# Editing an antibody Fv against a Bacteroidota polyketide cyclase family protein

The target was a Bacteroidota protein, or one domain of it, annotated as "polyketide cyclase / dehydrase and lipid transport".

Target sequence (residues unprefixed): MLQLDTVIELPVSSHEVWAELTDFSKYPSWNPLITSVSGNWQVGNTVTITQNGVDSLSEVLVVKPGKELRWGGRICSGWLFDGEHYFLLTQNGDGTTTVVHGEKFTGVLVPLMEAKLMKAAKSGLMAMNEAFSKRFS

Starting Fv (heavy chain H:, light chain L:, each numbered sequentially): VH: EVQLQQSGAELVKAGASVKLSCPASGLPSYSFISHWVKQRPEQGLEWIGRINPSNGAAKFDPKFQGKATITADTSSNTAYLQLSSLTSEDTAVYYCARAYQIFLGYWGQGTTLTVSS VL: DIQMTQSSSSFSVSLGDRVTITCKATEDIFVFLAWYQQKPGSAPRLLISGATYLETGVPSRFSGSGSGKDYTLSITSLQTEDVATYYCQQARKLPYTFGGGTKLEIK

Here is the predicted structure of the unmutated complex.
Amino acid sequence: MLQLDTVIELPVSSHEVWAELTDFSKYPSWNPLITSVSGNWQVGNTVTITQNGVDSLSEVLVVKPGKELRWGGRICSGWLFDGEHYFLLTQNGDGTTTVVHGEKFTGVLVPLMEAKLMKAAKSGLMAMNEAFSKRFS
Amino acid sequence: EVQLQQSGAELVKAGASVKLSCPASGLPSYSFISHWVKQRPEQGLEWIGRINPSNGAAKFDPKFQGKATITADTSSNTAYLQLSSLTSEDTAVYYCARAYQIFLGYWGQGTTLTVSS
Amino acid sequence: DIQMTQSSSSFSVSLGDRVTITCKATEDIFVFLAWYQQKPGSAPRLLISGATYLETGVPSRFSGSGSGKDYTLSITSLQTEDVATYYCQQARKLPYTFGGGTKLEIK
Repeated sequence: MLQLDTVIELPVSSHEVWAELTDFSKYPSWNPLITSVSGNWQVGNTVTITQNGVDSLSEVLVVKPGKELRWGGRICSGWLFDGEHYFLLTQNGDGTTTVVHGEKFTGVLVPLMEAKLMKAAKSGLMAMNEAFSKRFS
Repeated sequence: EVQLQQSGAELVKAGASVKLSCPASGLPSYSFISHWVKQRPEQGLEWIGRINPSNGAAKFDPKFQGKATITADTSSNTAYLQLSSLTSEDTAVYYCARAYQIFLGYWGQGTTLTVSS
Repeated sequence: DIQMTQSSSSFSVSLGDRVTITCKATEDIFVFLAWYQQKPGSAPRLLISGATYLETGVPSRFSGSGSGKDYTLSITSLQTEDVATYYCQQARKLPYTFGGGTKLEIK
């Protein structure tokens, strides 16, 4: 199992962050990592996500308004390679919101991932974080 | 280029108050939270508090409640630290820092405060 | 409040050494950990954010690791410019807190 986490802080409430995070129709206009999101976003449904120019089918895993958005996709059979992408929101007492933005990889193929791939994956999360932060300026 | 140019050294008598300033420029818009950090001579770093300039809300370490006040002027992109009822324990270098993501990524050069009896 | 403990206040080191500095939190701080480098007369410099992310301009000989309560900063081939005091800092809960610092000294 391999997990990549990044963290940012935003100048607005968790509900405001949630509203922007889940406005998927605007992703093509600002998001350098996830350029398209479609489908009915309810837990258990299958949705289509374009990440790093690659289309994939993903399952919606968690939708907790103002707290957690999570989806997962099977790259192969689930025991070979699974990926999860998630956002954890925490409302702070000073009107800001802390966002943990991460990805988790599991399966027997995970040990075959090169260090270059993991470094590139972390860079993608950071690029989205910067672009997302600018939306609240 | 990023610049946090703190106000100059201060020599102040015990019992008085002082207000330190930290004008900033060249920062990206996502770096909006201002922090203040204390470092006594030959000692470690102590977090004093921070301010969200968007709404003026400040948060402090409990040990600085009543001692420190943090304010911001968004038009000049300047954060201020005011210390009241000064004692010898307040003699230190005071750093301002601006958030990079959630951490202290941009630092001023520090302002030395000396409290005389 | 979350307390941060760096178990060694100083290390005597030689150029080229592998150096490991540890930091322990009283609570799980997840990824809310940073490492700072401070040289005498200068402000601290952010080296590592999110426990493991090496900041721009920081040499690749530095690395961060750890999770939960236990975190490590490593330098794989010590250079003269790495002689400094290193602080960990948690940002999981207010108030933010620093470790006591670990000073590297050349033998």

All structures and binding effects here were computed, and confirming them would take experiments.

## Round 1: L:F32W, L:T52Q, L:Y53E

With L:F32W, L:T52Q and L:Y53E, the Fv greatly underperformed the starting design in silico. Originally, L:F32 lay against V7, T98 and V100, L:Y53 rested on K122, and L:T52 had no steady partner. The variant could not be placed reliably, so crowding by tryptophan and lost tyrosine packing were only possible causes. The starting design remained the current lead.

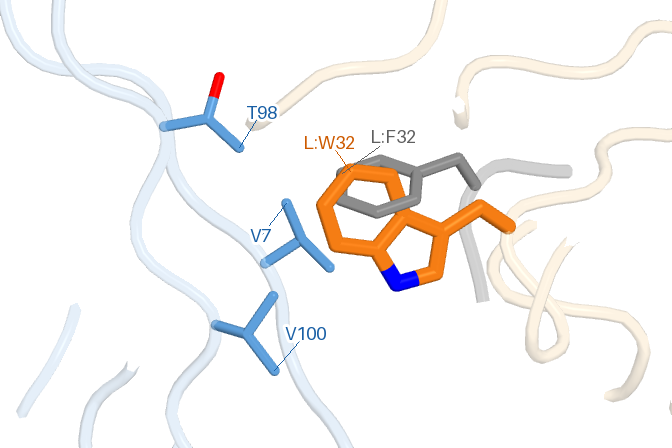
L:F32W beside V7, T98 and V100, with the old side chain gray, the new one orange and target residues blue. Each close-up shows one of several predicted models, with close polar atoms joined by dashes; some don't hold up in repeat predictions, and the text doesn't count them.

## Round 2: H:F32Y, H:N52G, H:I102V

The combination of H:F32Y, H:N52G and H:I102V was predicted to bind far more weakly and was dropped. In the current lead, H:F32 touched L10, P11 and T96, H:N52 hydrogen-bonded to the D94 backbone, and H:I102 covered V7 and E9. Glycine cannot supply that side-chain bond and valine offers less surface, but no trustworthy complex emerged to test either explanation.

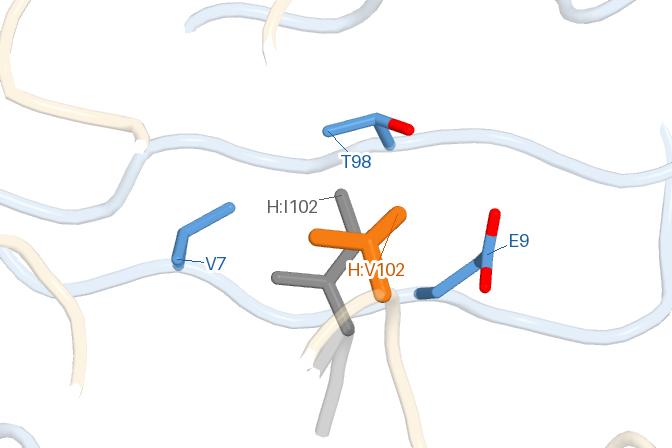
H:I102V laid onto the earlier pose, near V7, E9 and T98.

## Round 3: H:S29P, H:F32Y, H:Y100R

Together, H:S29P, H:F32Y and H:Y100R outperformed the current lead in silico and were carried forward. H:Y100 had only grazed M126 and E130, whereas arginine formed a salt bridge with E130. H:Y32 exchanged the old packing on L10, P11 and T96 for a hydrogen bond to the same glutamate. H:P29 gave up serine's bond to S137, although H:P28 and H:Y30 settled against that residue. Pairing the helical E130 with a positive charge and a hydroxyl plausibly drove the gain.

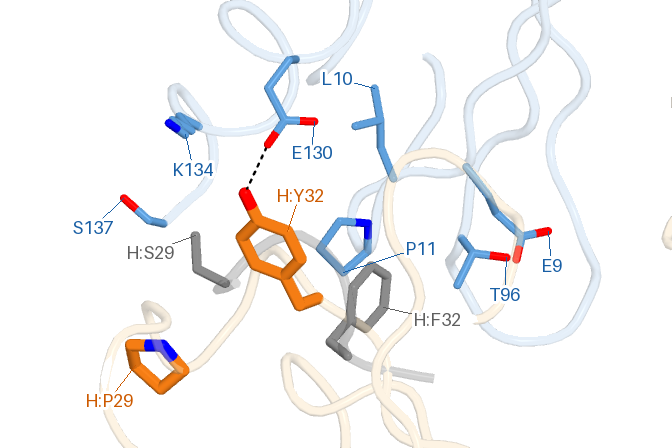
H:F32Y and H:S29P with L10, P11, T96, E130 and S137.

## Round 4: H:F103V, L:F30R, L:G50E

Predicted binding was much weaker after H:F103V, L:F30R and L:G50E, so none was kept. Beforehand, H:F103 contacted V7, L:F30 contacted D5, and the L:G50 backbone hydrogen-bonded to K122. The new charges looked complementary to D5 and K122, yet the variant had no dependable binding position. Reduced cover on V7 or crowding at the former glycine may have contributed.

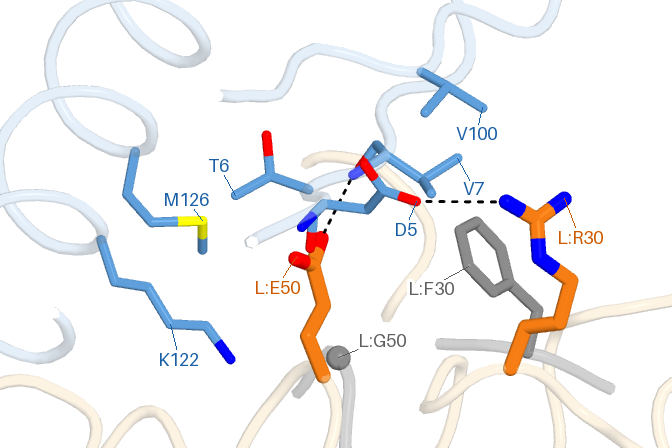
L:G50E and L:F30R near D5, V7, V100 and K122.

## Round 5: H:I33A, H:Q101D, L:F32L

The H:I33A, H:Q101D and L:F32L variant underperformed severely in silico and was discarded. H:Q101 had linked a strand and a helix, pairing backbones with E9 and hydrogen-bonding to N129 and the M126 backbone. H:I33 had touched P11, and L:F32 had covered V7 and T98. The new contacts were uncertain, but every side chain shrank, and aspartate would bring negative charge near E9 and E130.

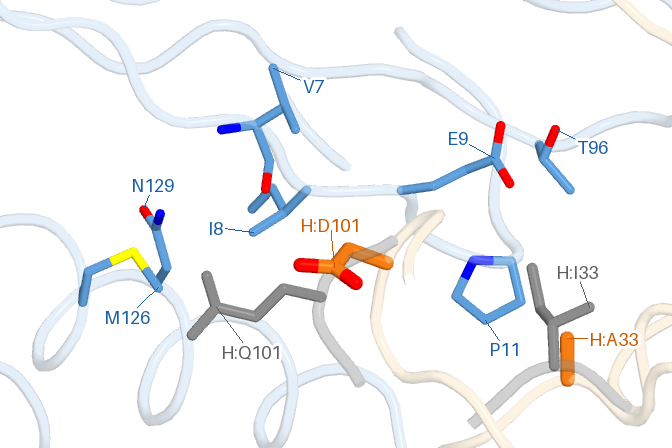
H:Q101D and H:I33A laid onto the earlier pose, with E9, P11, M126 and N129.

## Round 6: H:I102R, L:F30L, L:Y96F

An Fv bearing H:I102R, L:F30L and L:Y96F was predicted to bind much more weakly, leaving the current lead in place. H:R102 gained a salt bridge to E9 but lost isoleucine's contact with I8. L:F96 lacked the hydroxyl that had bonded to E9, L:L30 came away from D5, and the backbone bond between H:Q101 and E9 disappeared. The new ion pair apparently could not repay the poorer fit along the strand.

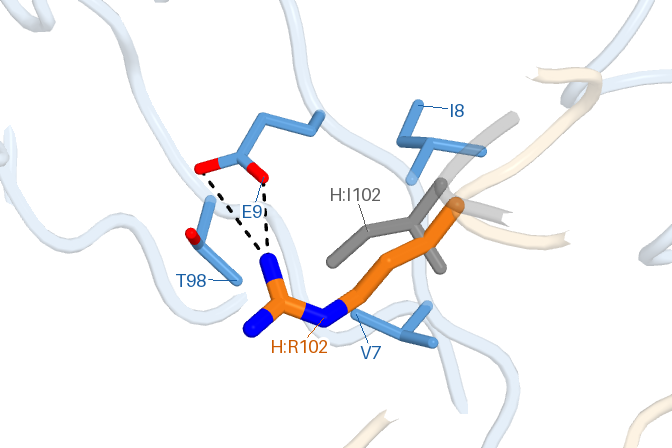
H:I102R beside V7, I8, E9 and T98.

## Round 7: H:S31L, H:R100G, L:F30V

H:S31L, H:R100G and L:F30V underperformed by a wide margin in silico and were set aside. H:L31 made fuller contact with S133, while L:V30 merely brushed D5. Glycine removed the H:R100 salt bridge to E130, and the hydrogen bonds from H:Y32 to E130 and H:Q101 to M126 also vanished. A loosened hold on this helix was the likeliest cause.

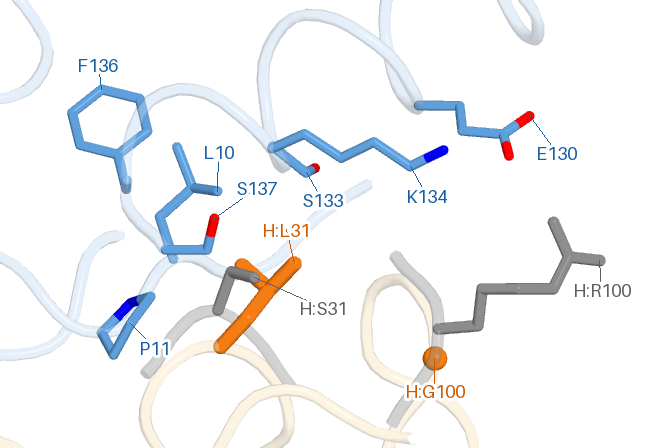
H:S31L and H:R100G with P11, E130, S133 and S137.

## Round 8: H:Y32K, H:Q101Y, L:F30W

Predicted binding was essentially unchanged by H:Y32K, H:Q101Y and L:F30W, and the current lead stayed. H:K32 lay against P11 without tyrosine's bond to E130. H:Y101 lost glutamine's hydrogen bonds but retained I8, packed against M126 and bonded to E130. L:W30 added a bond to D5 and reached target residues L88 and V100. Gains and losses seemed to cancel.

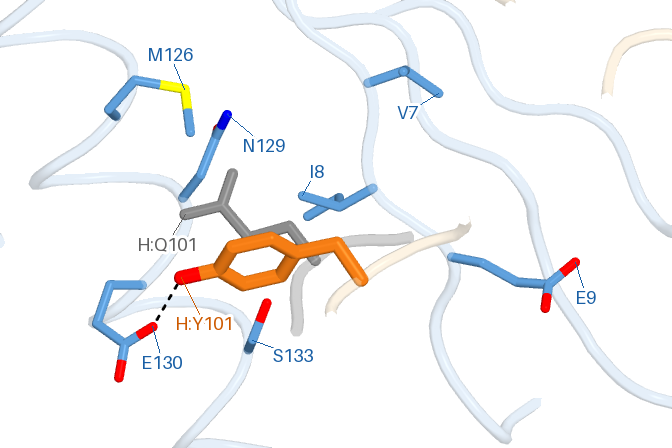
H:Q101Y among I8, E9, M126, N129 and E130.

## Round 9: H:S31R, H:A99I, H:I102H

The variant with H:S31R, H:A99I and H:I102H was predicted to bind more tightly and became the current lead. H:H102 preserved the packing on V7, I8 and E9 while adding a hydrogen bond to E9. H:I99 reached E9 where alanine had not, and H:R31 stayed peripheral, like the serine before it. Closer enclosure of E9 may have outweighed the lost bonds from H:Y32 to E130 and L:Y96 to E9.

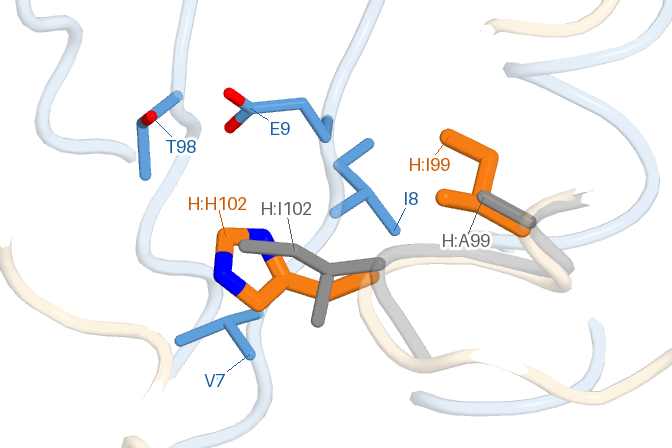
H:I102H and H:A99I with V7, I8, E9 and T98.

## Round 10: H:Y30D, H:N52F, L:Y53L

In silico, H:Y30D, H:N52F and L:Y53L underperformed heavily and were not retained. H:Y30 had rested on S137 and L:Y53 on M126, while H:N52 fitted against P11 and T96 and bonded to the D94 backbone. Phenylalanine is bulkier and cannot donate that bond, a possible explanation that the unreliable model could not confirm.

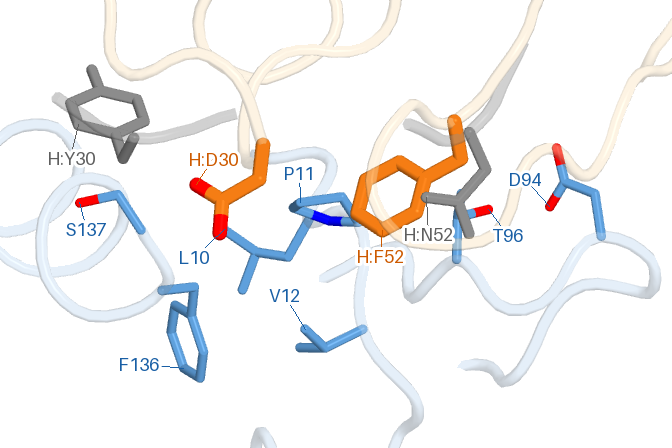
H:N52F and H:Y30D laid onto the earlier pose, near P11, D94, T96 and S137.

## Round 11: H:R31L, H:R100K, H:Q101R

Far weaker binding was predicted for H:R31L, H:R100K and H:Q101R, and the current lead held. There, H:R31 only skimmed P11 and S137, and H:R100 skimmed E130, whereas H:Q101 bonded to E9, M126 and N129. A long, charged arginine may have fitted poorly between strand and helix, although the variant's placement was unresolved.

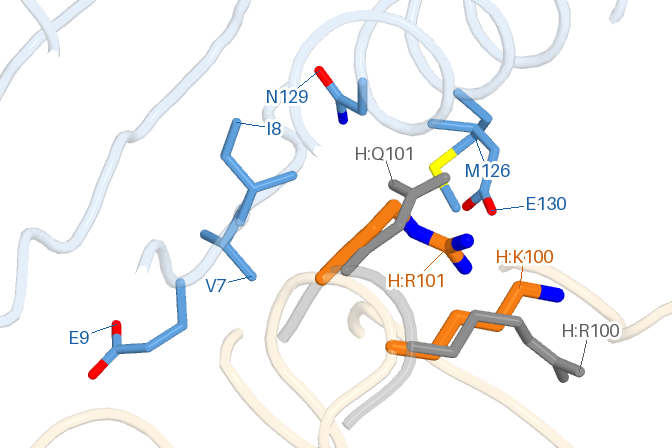
H:Q101R and H:R100K laid onto the earlier pose, with E9, M126, N129 and E130.

## Round 12: H:R31V, H:N52R, L:Y53W

The edits H:R31V, H:N52R and L:Y53W greatly underperformed in silico and were dropped. They altered a marginal contact at H:R31 and enlarged both H:N52, beside P11 and T96, and L:Y53, beside M126. No reliable complex was obtained. Glycine, phenylalanine and arginine had now all accompanied large losses at H:N52, suggesting that asparagine's size and bond to D94 mattered, though it was never edited alone.

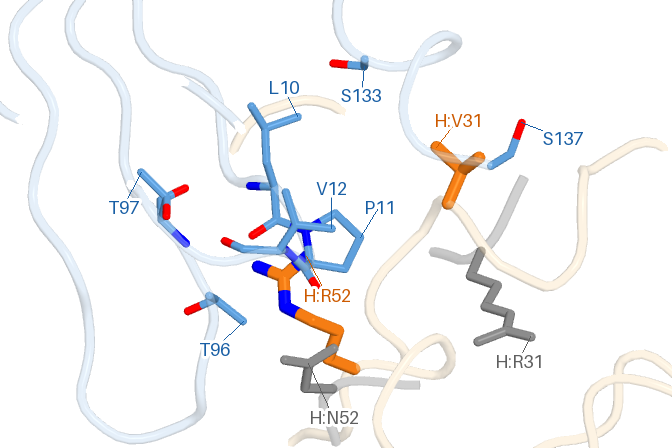
H:N52R and H:R31V laid onto the earlier pose, near P11, T96 and S137.

## Round 13: H:H102I, H:G105A, L:T52I

With H:H102I, H:G105A and L:T52I, the Fv was predicted to bind far more weakly and was rejected. Restoring H:I102 kept the strand packing but removed histidine's bond to E9. L:I52 lost threonine's bond to K122, and H:Q101 lost its bond to M126. H:A105, like glycine, made no steady contact, so any effect was probably indirect. New L:Y53 contacts with D5 apparently did not compensate.

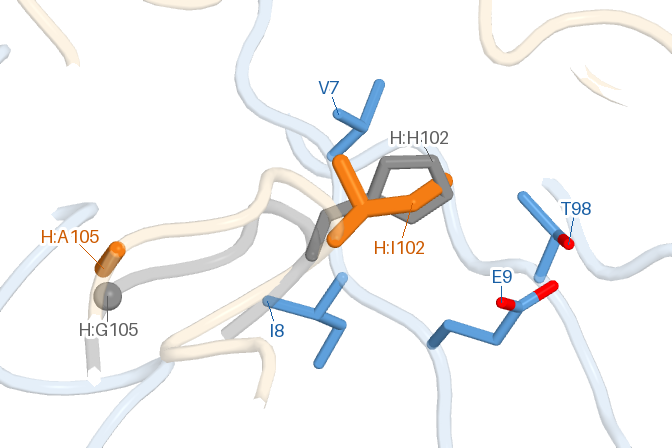
H:H102I and H:G105A with V7, I8, E9 and T98.

## Round 14: H:P28T, H:Y30K, H:A57V

H:P28T, H:Y30K and H:A57V outperformed the current lead in silico and were adopted. H:T28 came just within reach of S137, H:K30 lost tyrosine's packing there, and H:V57 lay against D94 as alanine had. Valine may have filled that space better, but the contacts did not explain the gain.

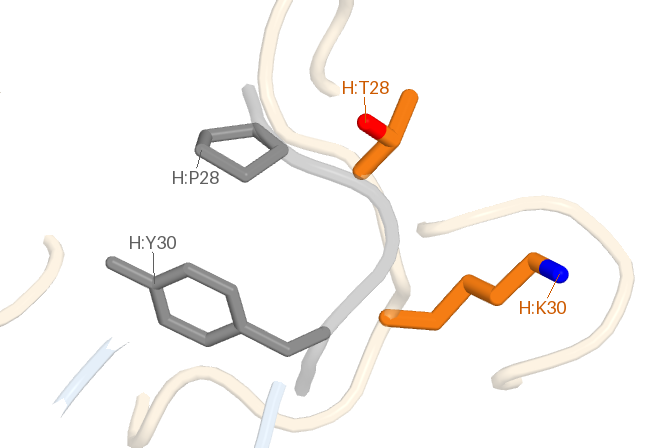
H:Y30K and H:P28T, with the old binder laid onto the new pose and no target residue close enough to draw.

## Round 15: H:I33S, L:V31H, L:F32W

Much weaker predicted binding followed H:I33S, L:V31H and L:F32W, so the current lead was unchanged. H:I33 had packed against E9, P11 and T96, whereas serine scarcely reached E9. L:H31 lost valine's contact with D5, although L:W32 added V100 to its V7 and T98 contacts. The Fv shifted, and H:R50 lost its bond to T96, suggesting that the disruption spread beyond the edited sites.

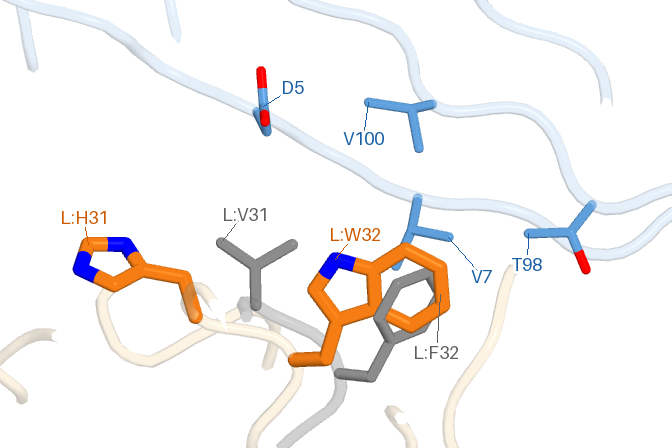
L:F32W and L:V31H beside D5, V7, T98 and V100.

## Round 16: H:L104M, L:F30S, L:T52I

The H:L104M, L:F30S and L:T52I variant roughly matched the current lead in silico and was not adopted. Neither H:L104 nor its replacement engaged the target steadily. L:S30 gave up D5 and V100, and L:I52 lost the K122 bond, perhaps offset by L:Y53 engaging D5 and T6. Tolerance of L:T52I here hinted that the heavy-chain edits mattered more in round 13.

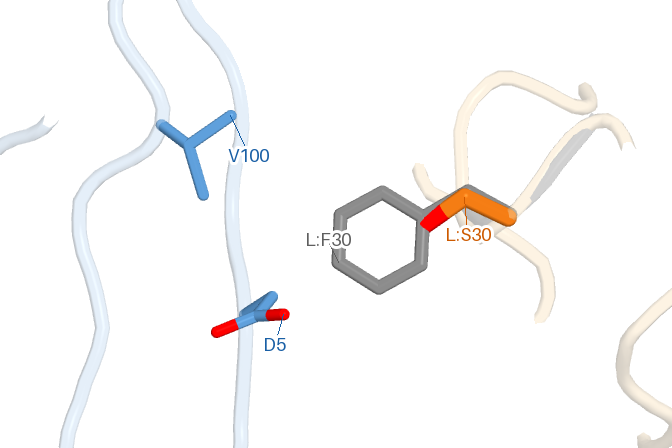
L:F30S near D5 and V100.

## The final design

The round 14 design was best overall and was predicted to bind far more tightly than the start, with a confidently modelled interface. It carried H:P28T, H:S29P, H:Y30K, H:S31R, H:F32Y, H:A57V, H:A99I, H:Y100R and H:I102H.

Final Fv: VH: EVQLQQSGAELVKAGASVKLSCPASGLTPKRYISHWVKQRPEQGLEWIGRINPSNGVAKFDPKFQGKATITADTSSNTAYLQLSSLTSEDTAVYYCARIRQHFLGYWGQGTTLTVSS VL: DIQMTQSSSSFSVSLGDRVTITCKATEDIFVFLAWYQQKPGSAPRLLISGATYLETGVPSRFSGSGSGKDYTLSITSLQTEDVATYYCQQARKLPYTFGGGTKLEIK

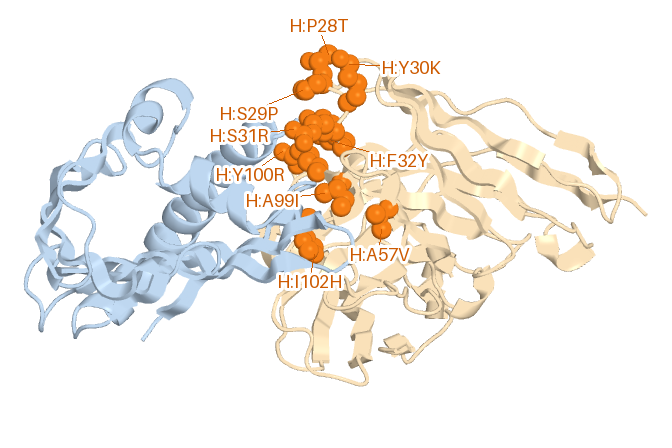
The final complex, with the target pale blue, the binder pale orange and side chains that differ from the start as orange spheres.

## What the target wants from a binder

Because edits came in groups, preferences at single positions were inferred. The predictions favored positive charges and hydrogen-bond donors fitted to the target's acidic residues: H:R50 at E9 and D94, H:R100 at E130, and H:H102 bonding to E9 while covering V7 and I8. They also favored a compact donor, H:N52, at the D94 backbone, and a neutral hydrogen-bonding residue, H:Q101, between strand and helix, where tyrosine was tolerated too.

Nonpolar packing supported these bonds, with H:I33 and H:I99 around E9 and the rings of H:F103 and L:F32 over V7. L:F30 and L:T52 appeared more negotiable. The predictions disfavored combinations that replaced H:N52 or L:F32, shrank H:I33, removed H:R100 or put a charge at H:Q101, and a new salt bridge did not rescue a design that lost its fit along the V7–E9 strand.